# Fitting an antibody to the loops of a phage tail fiber protein

A single proline, flanked by alanines, stands out at this site on a phage tail fiber protein from Bacillaceae. The surrounding loops mix small and hydrophobic side chains with polar and charged ones.

Target sequence: MAMTDYLENKVLNAIFKGETYTGPSKFYLTLFTAGPDDTGGGTEVSDSAYVRQEIIFSDIMDGTVSNTNAIEFAPAAVNYGVITHIGIYDSQTGGNLLFYKQLAVPIVAGQSVGVSVQTGELTVSLD

Starting antibody Fv: VH: EVQLVESGGGLVQPGGSLRLSCAASGFTIRYKAIHWVRQAPGKGLEWVAGIRTLLKETYYADSVKGRFTISADTSKNTAYLQMNSLRAEDTAVYYCARSLLSLNSKLDYWGQGTLVTVSS VL: DIQMTQSPSSLSASVGDRVTITCRASQDIINYLAWYQQKPGKAPKLLISWAAYLESGVPSRFSGSGSGTDFTLTISSLQPEDFATYYCQQYFSTLYTFGQGTKVEIK

A model of the two together, with the target as the first chain:
């Protein structure tokens, strides 16, 4: 996954400028029909059943974390669309995009179709 | 196969204490939430308590807060409900149930229940 | 607390009838609603999640609908094995609450 400018600046300020960054207490998986970039943006799913879903990360191992929880999005009320990207936000609504990734294979989520991520399928690494 | 087996129910006097167990098999409770739901004789279902096992975060219904304590022992793959200061209105069948570790998750598997009777 | 109100509290119907049970939430819960079936002496069984998603192994005669505050469970053609009490439950809040139940009796 790619780190955003927001998070990169927080990390660099903490390392080189003596600033404190207090990480969020909660993290949320987000779905996009058009990709964000390092500045944020993109087109997040807007269906009435769509709510960002909590990610509970594992202990850090060799610069890697993964989801410990199975993550389920509600079946779409109308249409989630063609999901091309995922992201990690620090809030269920609003907030800051921390990481994002373009999916290798887009997910088509029409009416009554849900999206799920099994335990261990979402991984974040820093090298 | 996912199973939840409750134990520890019985007859207890008002003001007494009892500890219920919920033994899980077919999955590890570490990456799930475990809940207790009770049903008084002839009555409906009442959610009592929940634990997000990995996070050790606990939640209680107002009717039991301060008297009941939910906990989990991942090495035994077992959740517990410690019930103190028991009252007659606590008489019920107590079910344990599982949800995803995420908040706002449905109760997908249930045990068969254990009866707690609080009577003089 | 989010209050869940079911209607009716009980009903009697014949095999083959269409049965409708309603559930109203005291606030908007989007579609964070489950329906459970409980037969006498047995644990509840999850039938429907997300207001309308039919769980695996549940017969297609069961369906759910609604969003926001008003929800419906429908049994399109009642069968003898559908004699049970049905509960709605919200999971929008960390403090889960159930409706009071609807007892379905077969004539």
């Amino acid at each position: 996954m790619a780190m955003t400018d927001y998070l990169e600046n927080k990390v660099l300020n903490a390392i080189f400028k003596g600033e404190t960054y207090t990480g969020p207490s909660k993290f949320y998986l987000t779905l996009f029909t058009a990709g964000p970039d390092d500045t944020g943006g993109g087109t997040e799913v807007s269906d009435s059943a769509y709510v960002r879903q909590e990610i509970i990360f594992s202990d850090i191992m060799d610069g890697t974390v993964s989801n410990t929880n199975a993550i389920e999005f509600a079946p779409a009320a109308v249409n989630y669309g063609v999901i091309t990207h995922i992201g990690i936000y620090d809030s269920q609504t609003g907030g800051n995009l921390l990481f994002y990734k373009q999916l290798a294979v887009p997910i088509v989520a029409g009416q009554s179709v849900g999206v799920s991520v099994q335990t261990g399928e979402l991984t974040v690494s820093l090298d | 196969e996912v199973q939840l087996v409750e134990s520890g129910g019985g007859l207890v006097q008002p003001g007494g204490s009892l500890r219920l167990s919920c033994a899980a098999s077919g999955f590890t409770i570490r990456y799930k939430a475990i809940h207790w739901v009770r049903q008084a004789p002839g009555k409906g279902l009442e959610w009592v308590a929940g634990i997000r096992t990995l996070l050790k975060e606990t939640y209680y219904a107002d009717s039991v807060k301060g008297r009941f304590t939910i906990s989990a022992d991942t090495s035994k793959n077992t959740a517990y409900l410690q019930m103190n200061s028991l009252r007659a209105e606590d008489t019920a069948v107590y079910y344990c149930a599982r949800s995803l570790l995420s908040l706002n998750s449905k109760l997908d598997y249930w045990g068969q229940g254990t009866l707690v009777t609080v009577s003089s | 607390d989010i209050q869940m109100t079911q209607s009716p509290s009980s009903l009697s119907a014949s095999v083959g009838d269409r049965v409708t049970i309603t559930c109203r939430a005291s606030q908007d819960i989007i579609n964070y609603l489950a329906w459970y079936q409980q037969k006498p002496g047995k644990a509840p069984k999850l039938l429907i999640s997300w207001a309308a998603y039919l769980e695996s192994g549940v017969p297609s005669r069961f369906s759910g609908s609604g969003s926001g505050t008003d929800f419906t469970l429908t049994i399109s053609s009642l069968q003898p094995e559908d004699f049970a009490t049905y509960y709605c439950q919200q999971y929008f809040s960390t403090l889960y609450t159930f409706g009071q139940g609807t007892k379905v009796e077969i004539k």

All structures and binding changes here are computed, with none measured in the lab. Numbering runs sequentially along each chain, not by an antibody scheme. Binder residues are marked VH or VL, and unmarked residues belong to the target. Each trial mutates the template, the best design up to that point.

## Trial 1

VL I30 grazes S48, A49 and V51, while VL Y53 rests on P75. What does VL I30P/Y53I do?

The pair is predicted to improve binding and enters the template. VL P30 settles against S48 and A49, though VL I53 only brushes P75. Nearby, VL N31 gains a hydrogen bond to the P75 backbone and VL Y32 reaches A74. Proline may stiffen CDR-L1 in a suitable shape, but neither mutation is tested alone.

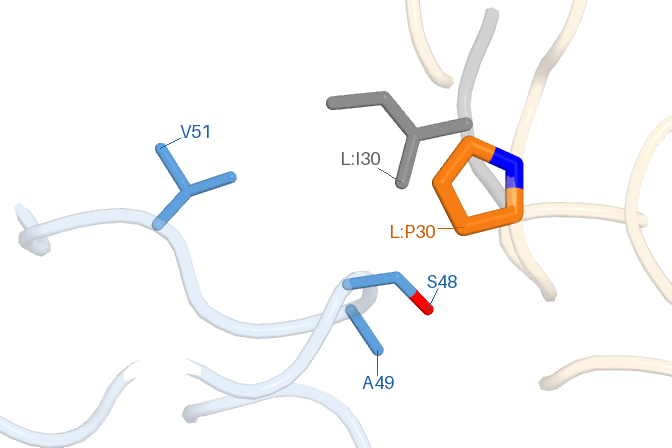
VL I30P beside S48, A49 and V51, with the old side chain gray, the new one orange and target residues blue. Dashes in these pictures mark polar contacts in a single prediction; the text follows the consensus of the predictions, so the two can differ.

## Trial 2

VL aside, the heavy chain meets I56 through VH L55. How does the larger side chain of VH L55Y fare?

It underperforms in silico, so leucine stays. The tyrosine touches K26, E54 and I56 and hydrogen-bonds to E54, and VH E57 pairs with K26. However, VH L101 loses N69, and VH S102 loses hydrogen bonds to N69 and the A70 backbone. The ring seems to gain its contacts at the expense of CDR-H3.

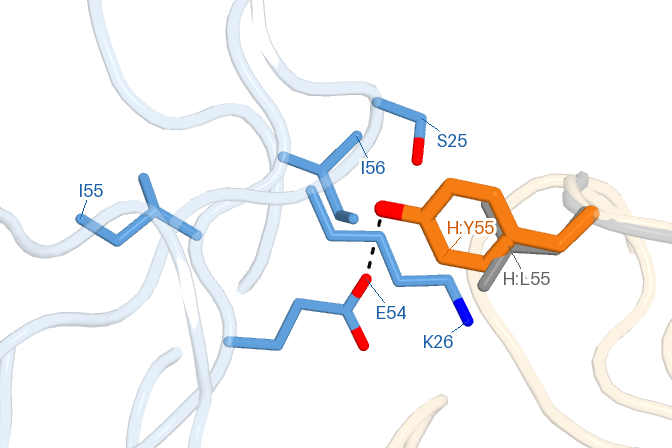
VH L55Y near S25, K26, E54, I55 and I56, with the old binder laid onto the new pose.

## Trial 3

VH N104, in CDR-H3, has no lasting contact with the target. Does VH N104M change anything?

Binding is predicted to improve, and the mutation is kept. Methionine lies against V51, while the salt bridge from VH K106 to E72 drops out. A flexible, nonpolar side chain probably suits the valine better than a short amide does.

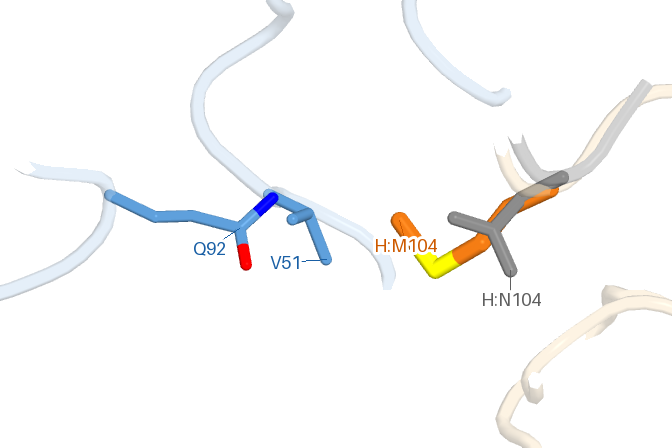
VH N104M with the target's V51 and Q92.

## Trial 4

VL N31 hydrogen-bonds to the backbone of P75. What follows from VL N31S?

This is predicted to impair binding, and the template is unchanged. Serine finds no steady partner, VL P30 leaves S48 and A49, and VH M104 leaves V51. Gains elsewhere, including the E72 salt bridge, do not compensate. Serine is likely too short for a bond that helps seat the whole loop.

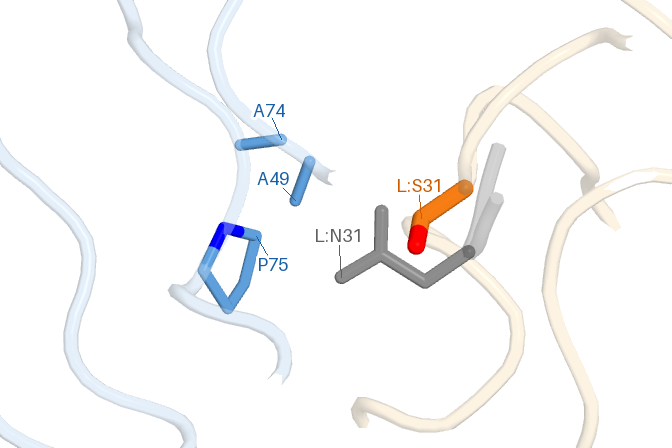
VL N31S with A49, A74 and P75.

## Trial 5

VH L101 sits against I56 and N69. VL Y32 covers A49 and A74 and hydrogen-bonds to the A49 backbone. What happens with VH L101Y/VL Y32S?

The design underperforms badly in silico and is dropped. Its placement on the target is too uncertain to read contacts from. Crowding near I56 and loss of the ring over the alanines are both plausible causes.

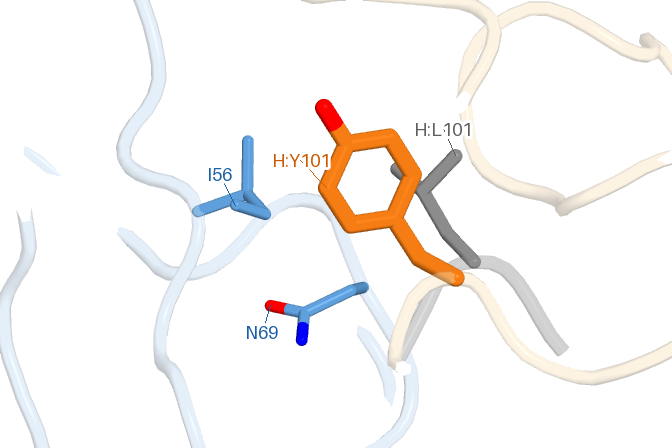
VH L101Y with I56 and N69.

## Trial 6

VH L55 contacts I56, and VL P30 contacts S48 and A49. How does VH L55V/VL P30I compare with the template?

It is predicted to impair binding severely, and both mutations are discarded. Valine scarcely reaches I56, and the restored isoleucine holds A49 but not S48. VL Y32 also stops packing on A49, and VH M104 on V51. Shorter reach, a looser CDR-L1 or both could be responsible.

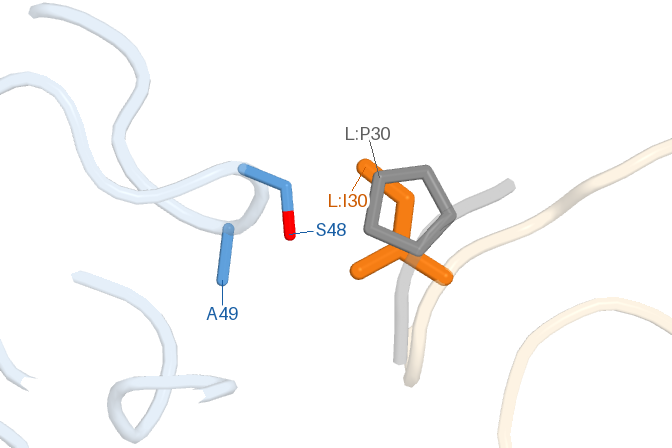
VL P30I with S48 and A49.

## Trial 7

VH L103 only skims E54, while VL Y32 both packs on A49 and bonds to its backbone, besides touching A74. What is the effect of VH L103I/VL Y32F?

The pair underperforms by a wide margin in silico and is not kept. VH I103 remains marginal, near E54 and Q92. VL F32 lies on V51 and A74, with no hydroxyl to bond to A49. That lost bond is the likelier cause, although the isoleucine could also disturb CDR-H3.

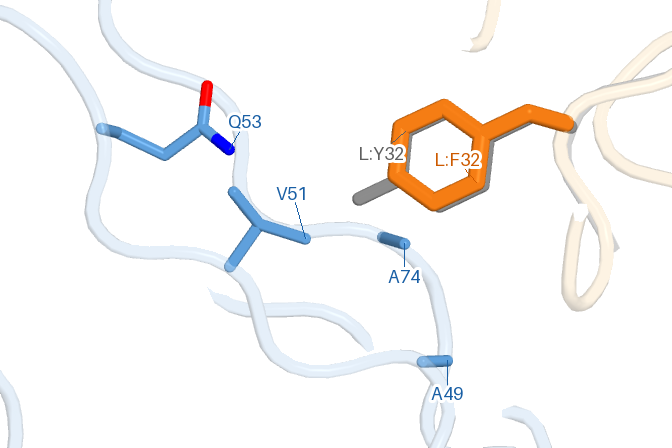
VL Y32F among A49, V51, Q53 and A74.

## Trial 8

VH Y31 rests on T68, VH L101 meets I56 and N69, and VL F92 just brushes V51. What comes of VH Y31F/VH L101I/VL F92W?

The combination outperforms the template in silico and replaces it. Both VH positions keep their partners, and VL W92 now packs against V51. The E72 salt bridge returns, while VH M104 lets go of V51 and VH S102 loses its bond to N69. The larger indole may cover the valine better, but the credit cannot be divided.

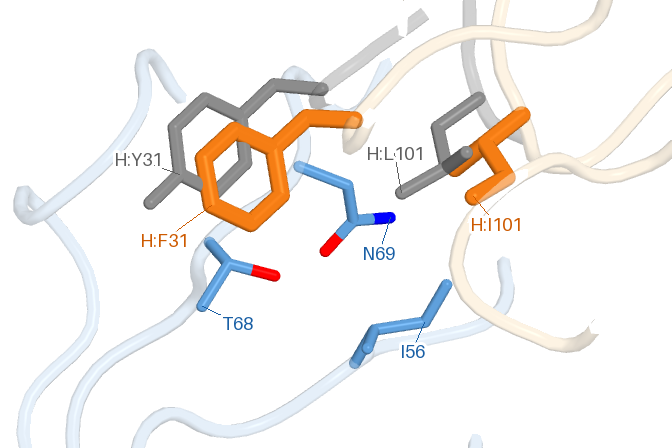
VH L101I and VH Y31F with I56, T68 and N69.

## Trial 9

VH R52 forms a salt bridge with E54 but lies close to the like-charged K26. VL P30 sits on S48 and A49. Where does VH R52S/VL P30L lead?

A large loss of binding is predicted, so the template stands. No reliable bound arrangement emerges. Losing the salt bridge may outweigh any relief from repulsion, but the loss of proline could equally be to blame.

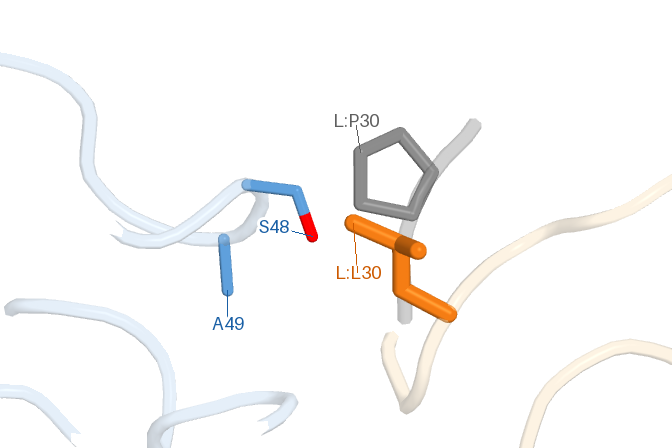
VL P30L with S48 and A49.

## Trial 10

VH L100 packs against E72, VH K106 pairs with its charge, and VL W50 lies over A74 and P75. How does VH L100M/VH K106N/VL W50F perform?

It underperforms heavily in silico and is set aside. Methionine only grazes A70 and E72, and asparagine makes no stable contact. Phenylalanine still meets A74 and P75. The weakened hold on E72 may explain the result, though the smaller ring could contribute.

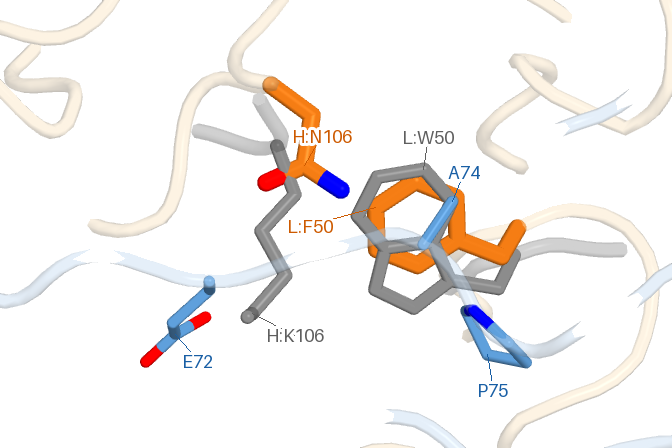
VL W50F and VH K106N with E72, A74 and P75.

## Trial 11

VH S102 lightly touches Q53 and E54. VL Y32 spans A49 and A74 and bonds to the A49 backbone. What does VH S102A/VL Y32W bring?

These mutations are predicted to impair binding, and neither is retained. Alanine touches the same residues just as lightly. Tryptophan keeps the backbone bond and the A74 contact, but packs on V51 instead of A49. A hydrogen-bond donor may therefore be only part of what tyrosine offers, though the missing serine hydroxyl might matter too.

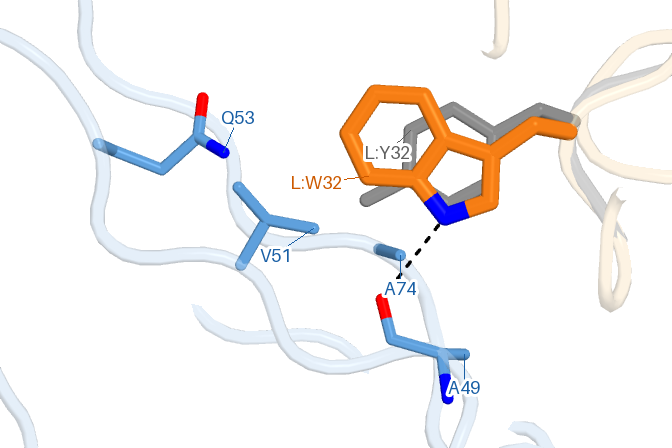
VL Y32W among A49, V51, Q53 and A74.

## Trial 12

VH K106 makes a salt bridge with E72. What does VH K106V do on its own?

It underperforms in silico, and lysine remains. Valine has no steady target contact, and VH I101 slips off N69. A long, positive side chain plausibly suits the neighborhood of this glutamate, even though the bridge comes and goes between designs.

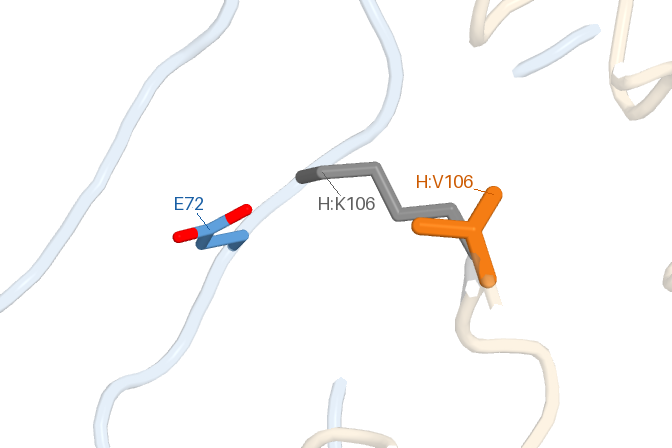
VH K106V with E72.

## Trial 13

With VH K106 paired to E72 and VL W50 covering A74 and P75, what is the result of VH K106S/VL W50M?

The pair is predicted to impair binding sharply and is rejected. The complex cannot be modelled with confidence. Proline packs well against aromatic faces, so removing the ring may compound the loss of the lysine's charge.

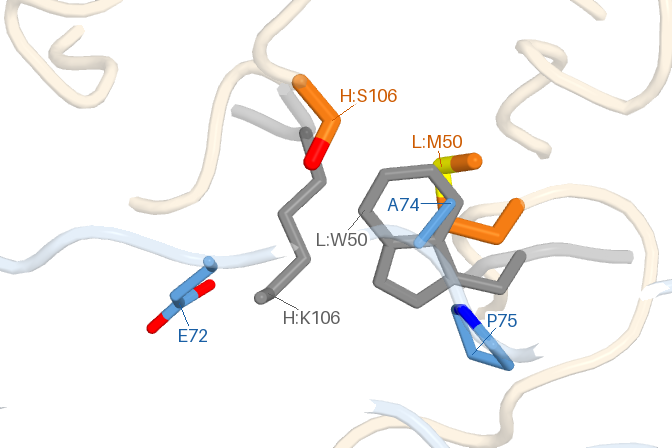
VL W50M and VH K106S with E72, A74 and P75.

## Trial 14

VH T53, in CDR-H2, makes no consistent contact with the target. Does VH T53A matter?

It outperforms the template in silico and is adopted. Alanine makes no steady contact either, and the contacts of VH F31 with T68, VH I101 with N69 and VH K106 with E72 all fade. The contacts do not explain this gain.

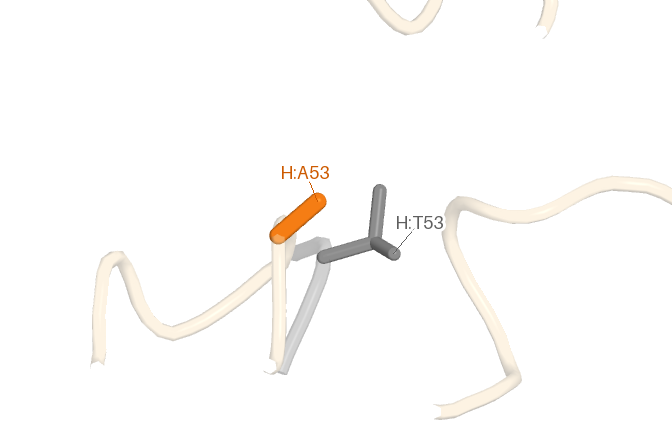
VH T53A, with no target residue close enough to be drawn.

## The resulting design

The best design overall carries VH Y31F/T53A/L101I/N104M and VL I30P/Y53I/F92W. It far outperforms the starting Fv in silico, with a confidently predicted interface.

Final sequence: VH: EVQLVESGGGLVQPGGSLRLSCAASGFTIRFKAIHWVRQAPGKGLEWVAGIRALLKETYYADSVKGRFTISADTSKNTAYLQMNSLRAEDTAVYYCARSLISLMSKLDYWGQGTLVTVSS VL: DIQMTQSPSSLSASVGDRVTITCRASQDIPNYLAWYQQKPGKAPKLLISWAAILESGVPSRFSGSGSGTDFTLTISSLQPEDFATYYCQQYWSTLYTFGQGTKVEIK

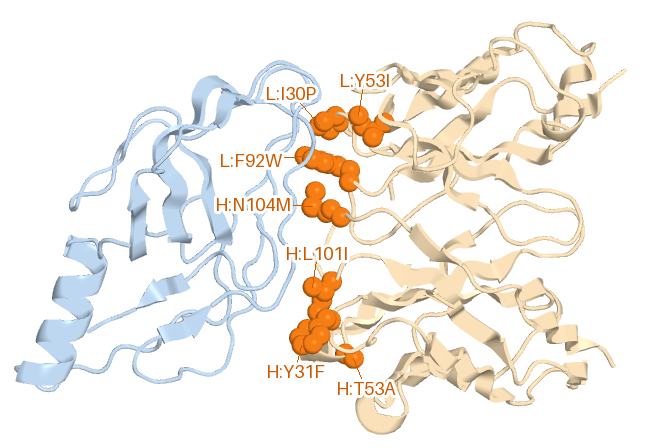
The final complex, with the target pale blue, the binder pale orange and side chains that differ from the start as orange spheres.

## What this target wants

The predictions favor a light chain fitted closely to the alanine-rich loops. VL P30 sits on S48 and A49, VL N31 bonds to the P75 backbone, and VL Y32 combines a bond to the A49 backbone with packing on both A49 and A74. Broad aromatic faces complete the fit, with VL W50 over A74 and P75 and VL W92 on V51.

On the heavy chain, they favor medium-sized aliphatic residues, with VH L55 and VH I101 against I56 and VH L100 against E72. Complementary charges join VH R52 to E54 and VH E57 to K26. Methionine at VH 104, lysine at VH 106 and alanine at VH 53 each win a direct comparison, despite having no steady contact in the final model.

The clearest things to avoid are tyrosine at VH 55, serine at VL 31 and valine at VH 106. Every design replacing VL P30, VL Y32, VL W50 or VH R52 also underperforms in silico, although always alongside other mutations.